The target was a bacterial Rieske domain-containing protein: MATPTTITGEHSLQRLTAAADRLDGVRRRDLSQGDWVLVTTKNSLYVICALGNDLYQVSGGYFDRKGLSPATTTINGCTWGGTAIKVDIVAGPGLFLEFGNRVLTTRIQNVRVLRAGQSLPH

The starting design was a 67-residue minibinder: MLTAYIKDNILYVNLDGHPFIRHVKKDKKGKYVPDKGYIHDGPSEEEIKEYYSGKNPDMDKILELLN

In silico complex, binder last:
């Protein structure tokens, strides 16, 4: 039916809150120290490890190109475009992710979370 | 309930428990305007247009009221 990026044009805050409630993404509060978030964007793969206290270790994309990987940074949140950043979303399909240094990814295509303490099948 | 304030060049908006921000800066007249100083991670010209094609009218109105 609709694509993951169905919100186009004008984005009222009410429309964005509704979209966020249905997003198949990763919330800031749902991450614990040691969790990994693998974010595939149109042009990059970002490998993010939650360090606790709202800090993240990030490699890939911009950080690889600048020789900064691994970098410790904050994540401001995600946006559907047009500069309103939803602070409580770390990554979501169809969104753009902004890191604390103002680096903005291309559109996110896929998000995968690997939980600390996740057991491998025996 | 909507709450909004500016601190340290960030507009903070909360709508019914949903937190949003927008980066802002002062123009020559001392009014706050959006700060579009993002570092784009390798996008094409088309991808930059895609990002900026989104419009946030509520954020614009809130910013106008706070000026």
């Amino acid at each position: 039916m609709a694509t993951p990026t169905t919100i186009t044009g004008e984005h009222s805050l009410q429309r964005l809150t509704a979209a966020a409630d249905r997003l198949d993404g990763v919330r800031r509060r749902d991450l614990s120290q040691g969790d990994w978030v693998l974010v595939t964007t149109k042009n990059s793969l970002y490998v993010i490890c939650a360090l606790g206290n709202d800090l993240y270790q990030v490699s890939g994309g911009y950080f690889d190109r600048k020789g900064l990987s691994p970098a410790t940074t904050t994540i401001n949140g995600c946006t559907w475009g047009g500069t309103a950043i939803k602070v409580d979303i770390v990554a979501g399909p169809g969104l753009f992710l902004e890191f604390g240094n103002r680096v903005l990814t291309t559109r996110i295509q896929n998000v995968r979370v690997l939980r600390a303490g996740q057991s491998l099948p025996h | 309930m909507l709450t909004a304030y500016i601190k340290d060049n960030i507009l903070y908006v909360n709508l019914d428990g949903h937190p949003f921000i927008r980066h802002v800066k002062k123009d020559k007249k001392g009014k706050y305007v959006p700060d579009k100083g993002y570092i784009h991670d390798g996008p094409s010209e088309e991808e930059i247009k895609e990002y900026y094609s989104g419009k946030n009218p509520d954020m614009d109105k809130i910013l106008e009221l706070l000026n």

The site on the target included a helix bearing L13, L16 and T17, a loop running from W80 to D88, and a stretch around R102 and L104, with Y46, Y62 and R65 nearby. The binder met it with two strands, two helices and the loops among them. Each candidate was made from the best design so far, the reference, and compared with it. All structures and binding effects here were computed, and only experiments could confirm them.

The first candidate, G42->L, improved predicted affinity over the starting design. The glycine in this binder loop had offered just a backbone hydrogen bond to target N43. Leucine kept that bond and also leaned against target R65, probably benefiting from the nonpolar stem of the arginine side chain. It became the reference.

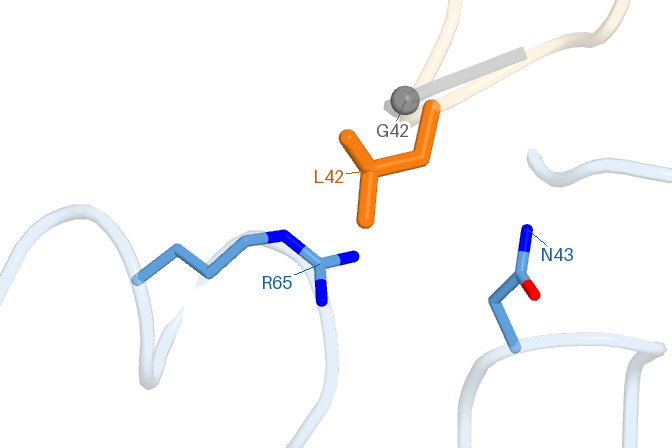
G42->L beside target N43 and R65, with the old side chain in gray, the new one in orange and target residues in blue. These views use one predicted model apiece and draw its polar contacts as dashes; some don't hold up in repeat predictions, and the text doesn't count them.

With R22->M, the modelled interaction was essentially unaffected. On the binder's third strand, arginine had both touched and hydrogen-bonded to target T83, while methionine only touched it. That suggested the bond was worth little, as is common where water can take its place. The reference stayed.

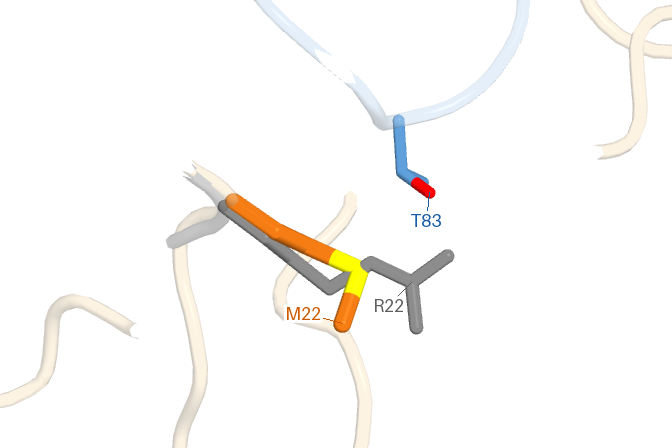
R22->M next to target T83.

Computed binding for E47->H was about the same. The glutamate in the binder's first helix had rested on target T106, and histidine reached F96 as well. Elsewhere a salt bridge appeared and a packing contact disappeared, with no net advantage, so the mutation was dropped.

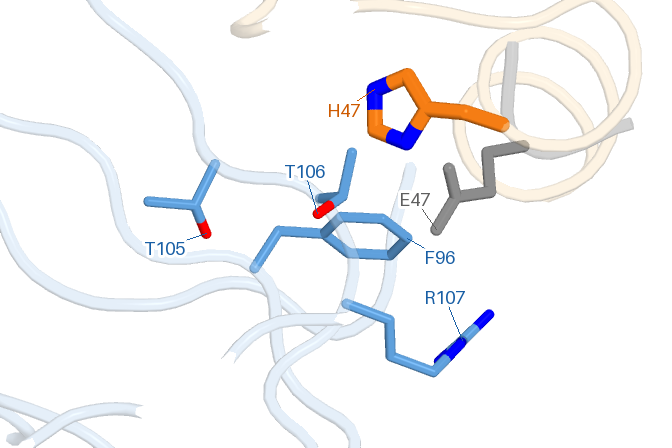
E47->H with target F96, T105, T106 and R107.

Y38->K seemed to diminish predicted affinity sharply. This binder loop tyrosine had lain against target E98, R102 and L104, all of which lysine merely grazed. A broad ring apparently filled the space in a way a thin, flexible chain could not, even one with a charge complementary to E98. The tyrosine stayed.

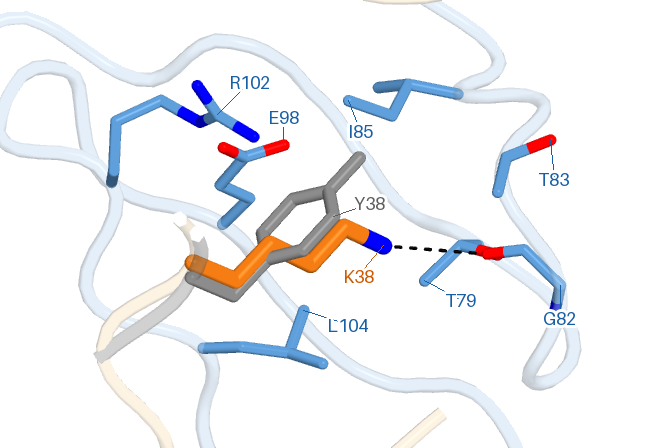
Y38->K among target G82, E98, R102 and L104.

With V13->L, the binder's modelled hold loosened. The longer side chain on its second strand settled against the target's own L13, which valine had hardly reached. The added contact did not explain the loss, although extra bulk may have crowded the binder's fold. The candidate was set aside.

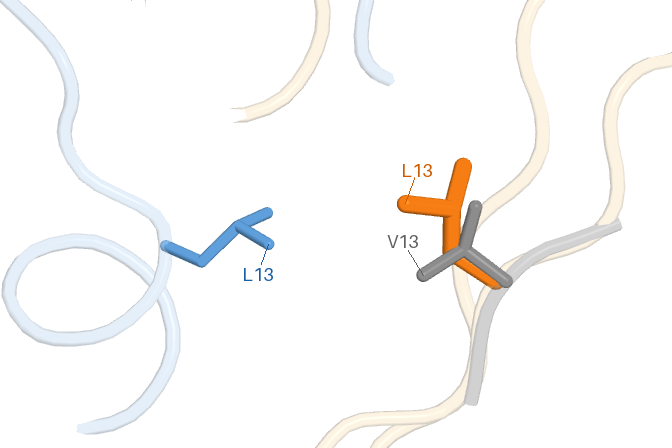
Binder V13->L facing target L13.

Predicted affinity for D41->N fell far below the reference. From its binder loop, aspartate had made a salt bridge to target R65 and hydrogen bonds to Y46 and the backbone of Y62, while its own backbone paired with target L104. Asparagine retained only packing against Y62, and binder Y51 lost contacts too. Because the two side chains are nearly the same size, the missing negative charge was the likely cause. D41 was kept.

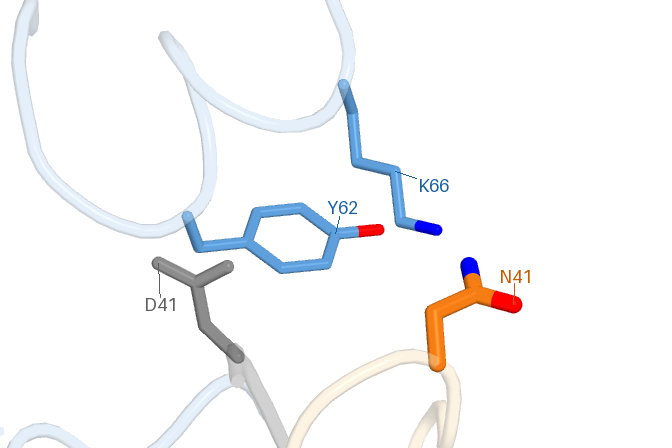
D41->N near target Y62 and K66, with the old binder laid onto the new pose.

Under G54->I, the predicted interaction changed little. Glycine in this binder loop had skimmed target G81 and G82, whereas isoleucine packed against H11 and G81. Binder Y38 and I39 gave up some packing at the same time, perhaps cancelling the gain. The reference stood.

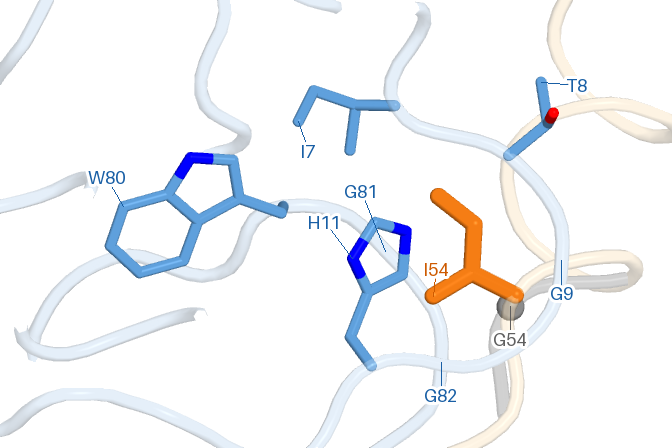
G54->I with target G9, H11, W80, G81 and G82.

For H23->I, D41->S, L42->Y and Y51->F together, computed binding was much weaker, and the binder shifted on the target. On its third strand, I23 touched target A84 but lacked histidine's hydrogen bonds to E98 and R102. Binder S41 still bonded to target L104 but lost the Y46 bond, and a backbone hydrogen bond replaced the salt bridge to R65. Binder Y42 lay against target N43 and T106, while F51 kept its packing but lost the hydrogen bonds to target G82. The missing polar contacts probably hurt, though no one mutation could be blamed. The set was dropped.

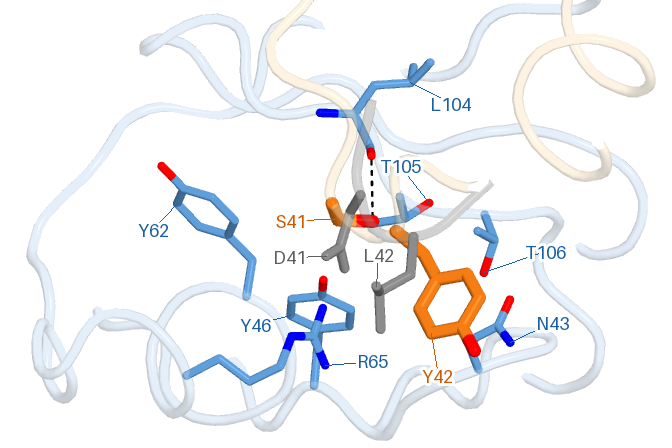
D41->S and L42->Y with target N43, Y46, Y62, R65, L104 and T106.

K55->N seemed to leave predicted affinity largely intact. Lysine had only brushed target H11, while asparagine touched E10 and formed backbone hydrogen bonds with G9 and H11. Such bonds need no particular side chain, and here they brought no clear benefit, so the binder loop kept its lysine.

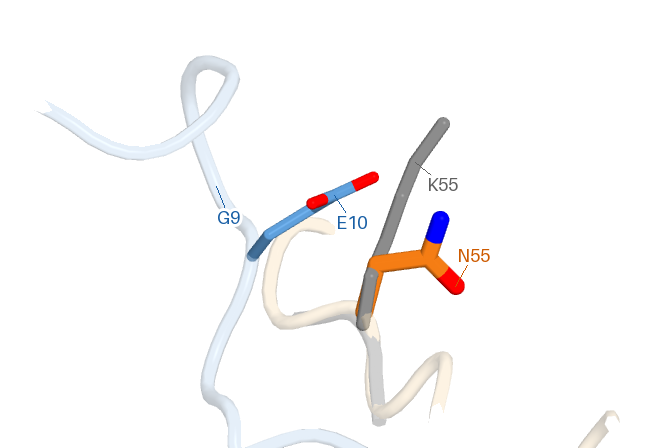
K55->N beside target G9 and E10.

Together, F20->W, R22->M, P43->M and Y51->F tightened the binder's predicted hold. On its third strand, F20 had contacted target L13, L16 and K86. The larger tryptophan added W80, A84 and I85, plus a hydrogen bond to T17, spanning the target's helix and loop more fully. In the binder's loop, M43 packed against target F96 and T106, where proline had scarcely met T106.

The other two mutations removed polar groups. Binder M22 lost the hydrogen bond to target T83, and F51, in the first helix, lost the hydroxyl's bond to target G82 while keeping the ring's packing. Greater nonpolar burial plausibly drove the improvement, but no single mutation could be credited. All four entered the reference.

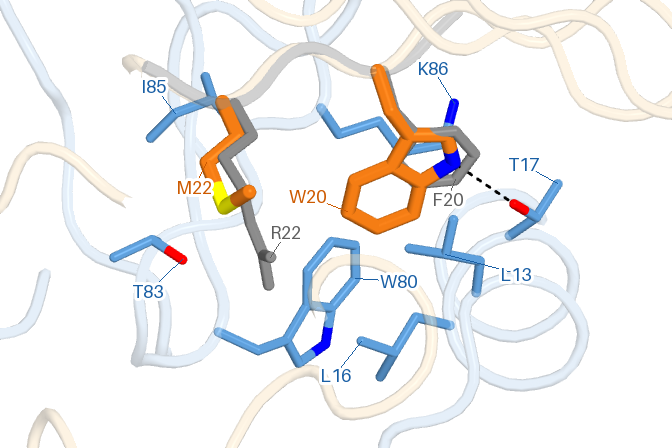
F20->W and R22->M with target L13, L16, T17, W80, T83, I85 and K86.

With E46->K, expected affinity was about unchanged. Neither residue at this position in the binder's first helix made lasting contact with the target, which probably explained why reversing the charge mattered so little. It was not carried forward.

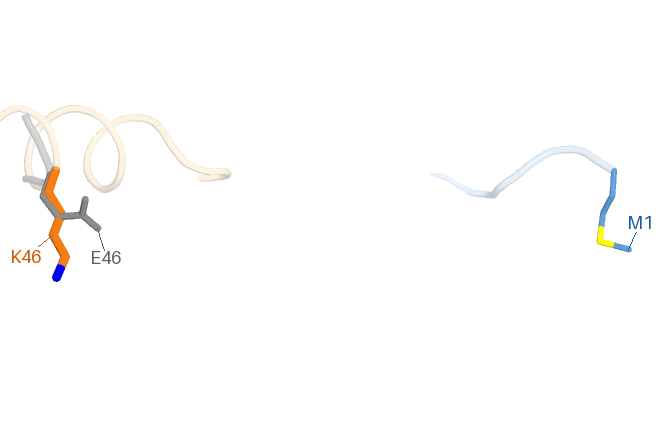
E46->K shown with target M1.

Combining P19->W, W20->D, I21->M and I39->W lowered predicted affinity steeply. Binder positions 19, 21 and 39 kept their backbone hydrogen bonds and their packing. Aspartate at 20 gained a salt bridge to target K86 but lost L16, T17, W80, A84 and I85. Putting a small charged group into that largely nonpolar space was the likeliest problem, though it was not tested alone. The set was rejected.

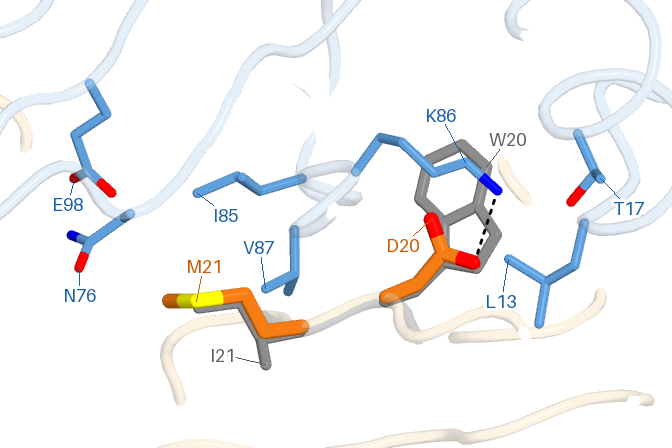
W20->D and I21->M with target L13, N76, I85, K86 and V87.

Under E50->W, the modelled interaction was much the same. Glutamate in the binder's first helix had no steady partner in this reference, and tryptophan found target F96. A new aromatic contact was evidently not enough by itself, and E50 remained.

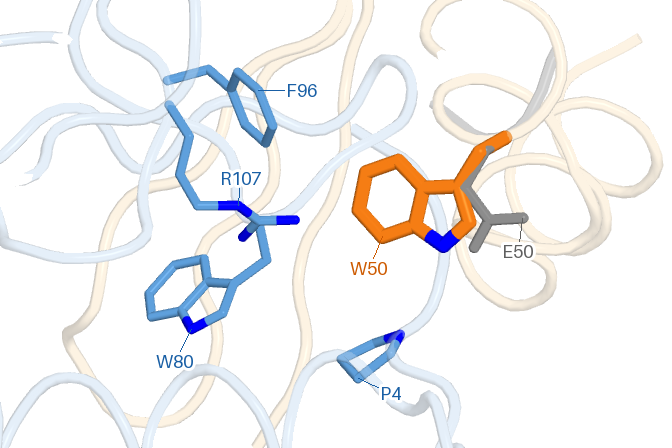
E50->W near target P4, W80, F96 and R107.

Computed binding for L15->D was roughly level with the reference. Leucine on the binder's second strand had packed against target L13 and Q14, which aspartate hardly reached. This tolerance suggested that the packing was peripheral and contributed little. The reference kept its leucine.

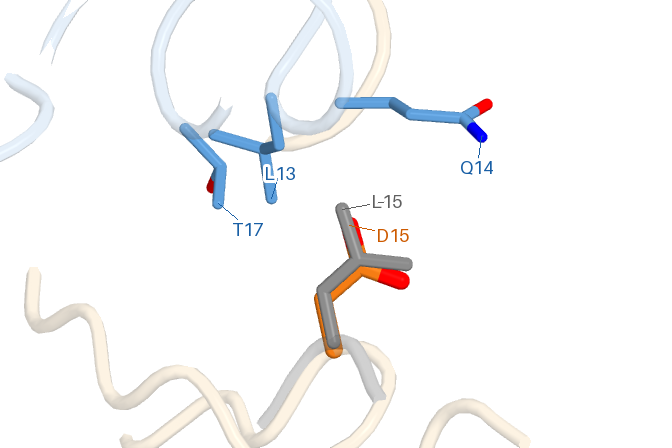
L15->D beside target L13, Q14 and T17.

G54->I, tried again on the newer reference, seemed to enhance predicted affinity. Glycine had no stable target contact here, and isoleucine packed against target G81. Binder Y38 and K55 also gained hydrogen bonds to the backbones of target G82 and G9, respectively, while some packing elsewhere was lost. Since the same mutation had been neutral earlier, its value apparently depended on the surrounding sequence. This candidate became the reference.

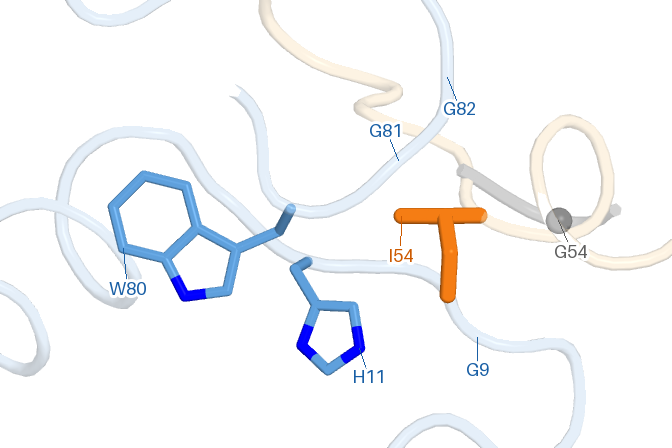
G54->I among target G9, H11, W80, G81 and G82.

With W20->F, M22->R, K55->Y and N56->S, the predicted hold loosened. Binder F20 no longer reached target W80, A84 or I85, and the short S56 lost asparagine's packing on target L13 and A84. Binder R22 regained its hydrogen bond to target T83, and Y55 preserved the loop's backbone bonds. Thinner packing around target A84 was a reasonable explanation, though the four effects could not be separated. None was kept.

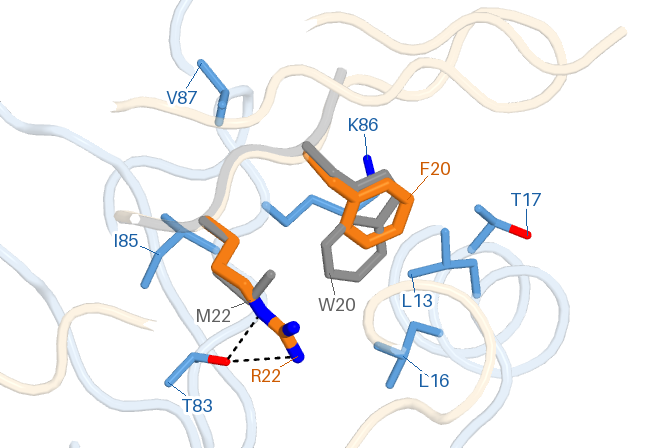
W20->F and M22->R with target L13, L16, T17, T83 and K86.

For V13->P, L15->V, I21->Y and D41->P, predicted affinity was greatly diminished. Binder Y21 added a hydrogen bond to target N76, and P13 and V15 both touched the target helix. P41, however, lost the bonds to target Y46, R65 and L104, as proline has neither a charge nor a backbone NH. That loss probably mattered, and a proline at 13 may also have strained the binder's strand. The candidate was discarded.

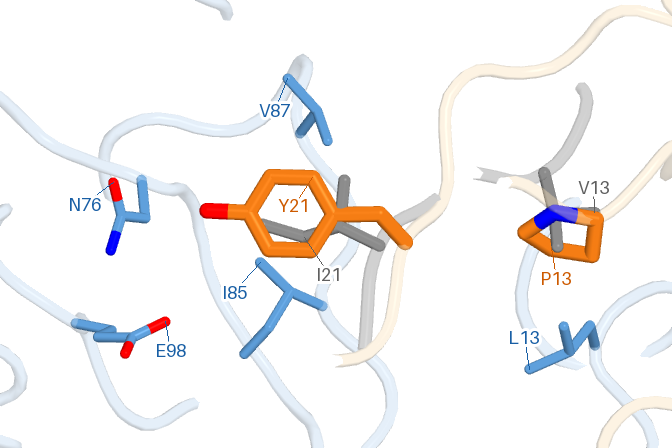
I21->Y and V13->P with target L13, N76, I85 and V87.

Under P57->I, the modelled interaction was disfavoured. Proline at the start of the binder's second helix had rested on target E10. Isoleucine traded that for a backbone hydrogen bond to target H11, while binder Y38 lost its bond to target G82. Proline's rigidity may have helped position this segment, and it was retained.

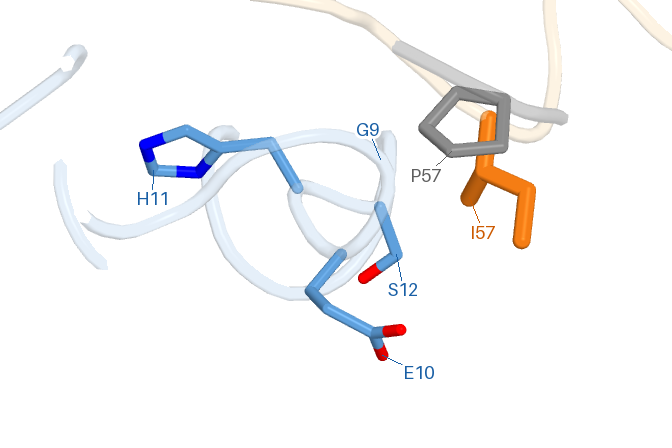
P57->I beside target G9, E10, H11 and S12.

The best design overall carried F20->W, R22->M, G42->L, P43->M, Y51->F and G54->I. It was predicted to bind far better than the start, with a confidently modelled interface.

Its sequence was: MLTAYIKDNILYVNLDGHPWIMHVKKDKKGKYVPDKGYIHDLMSEEEIKEFYSIKNPDMDKILELLN

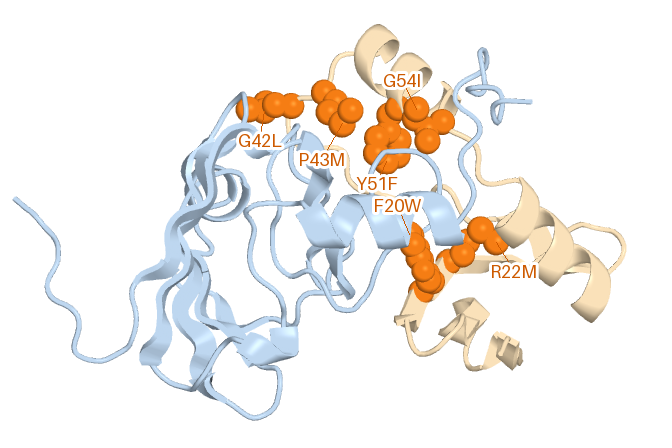
The final complex, with the target in pale blue, the binder in pale orange and side chains that differ from the start as orange spheres.

Against this target, the predictions favoured a binder that paired backbones with it: binder positions 19 and 21 with target V87 and I85, and position 39 with target R102 and L104. On that frame they preferred aspartate at 41, facing target Y46 and R65, and a broad ring at 38. The best combination also had tryptophan at 20 between the target's helix and loop, an aromatic ring at 51 against target F96 and L104, and methionines at 22 and 43, though their separate shares were unresolved. Nonpolar side chains helped at 42 and, depending on context, at 54.

The predictions argued against replacing binder D41, and against lysine at 38, leucine at 13, isoleucine in place of P57 and probably a small charged residue at 20. The single mutations tried at binder positions 15, 22, 46, 47, 50 and 55 made little difference, even when they added contacts. What the models favoured most was an intact polar anchor at 41, supported by well-fitted nonpolar packing.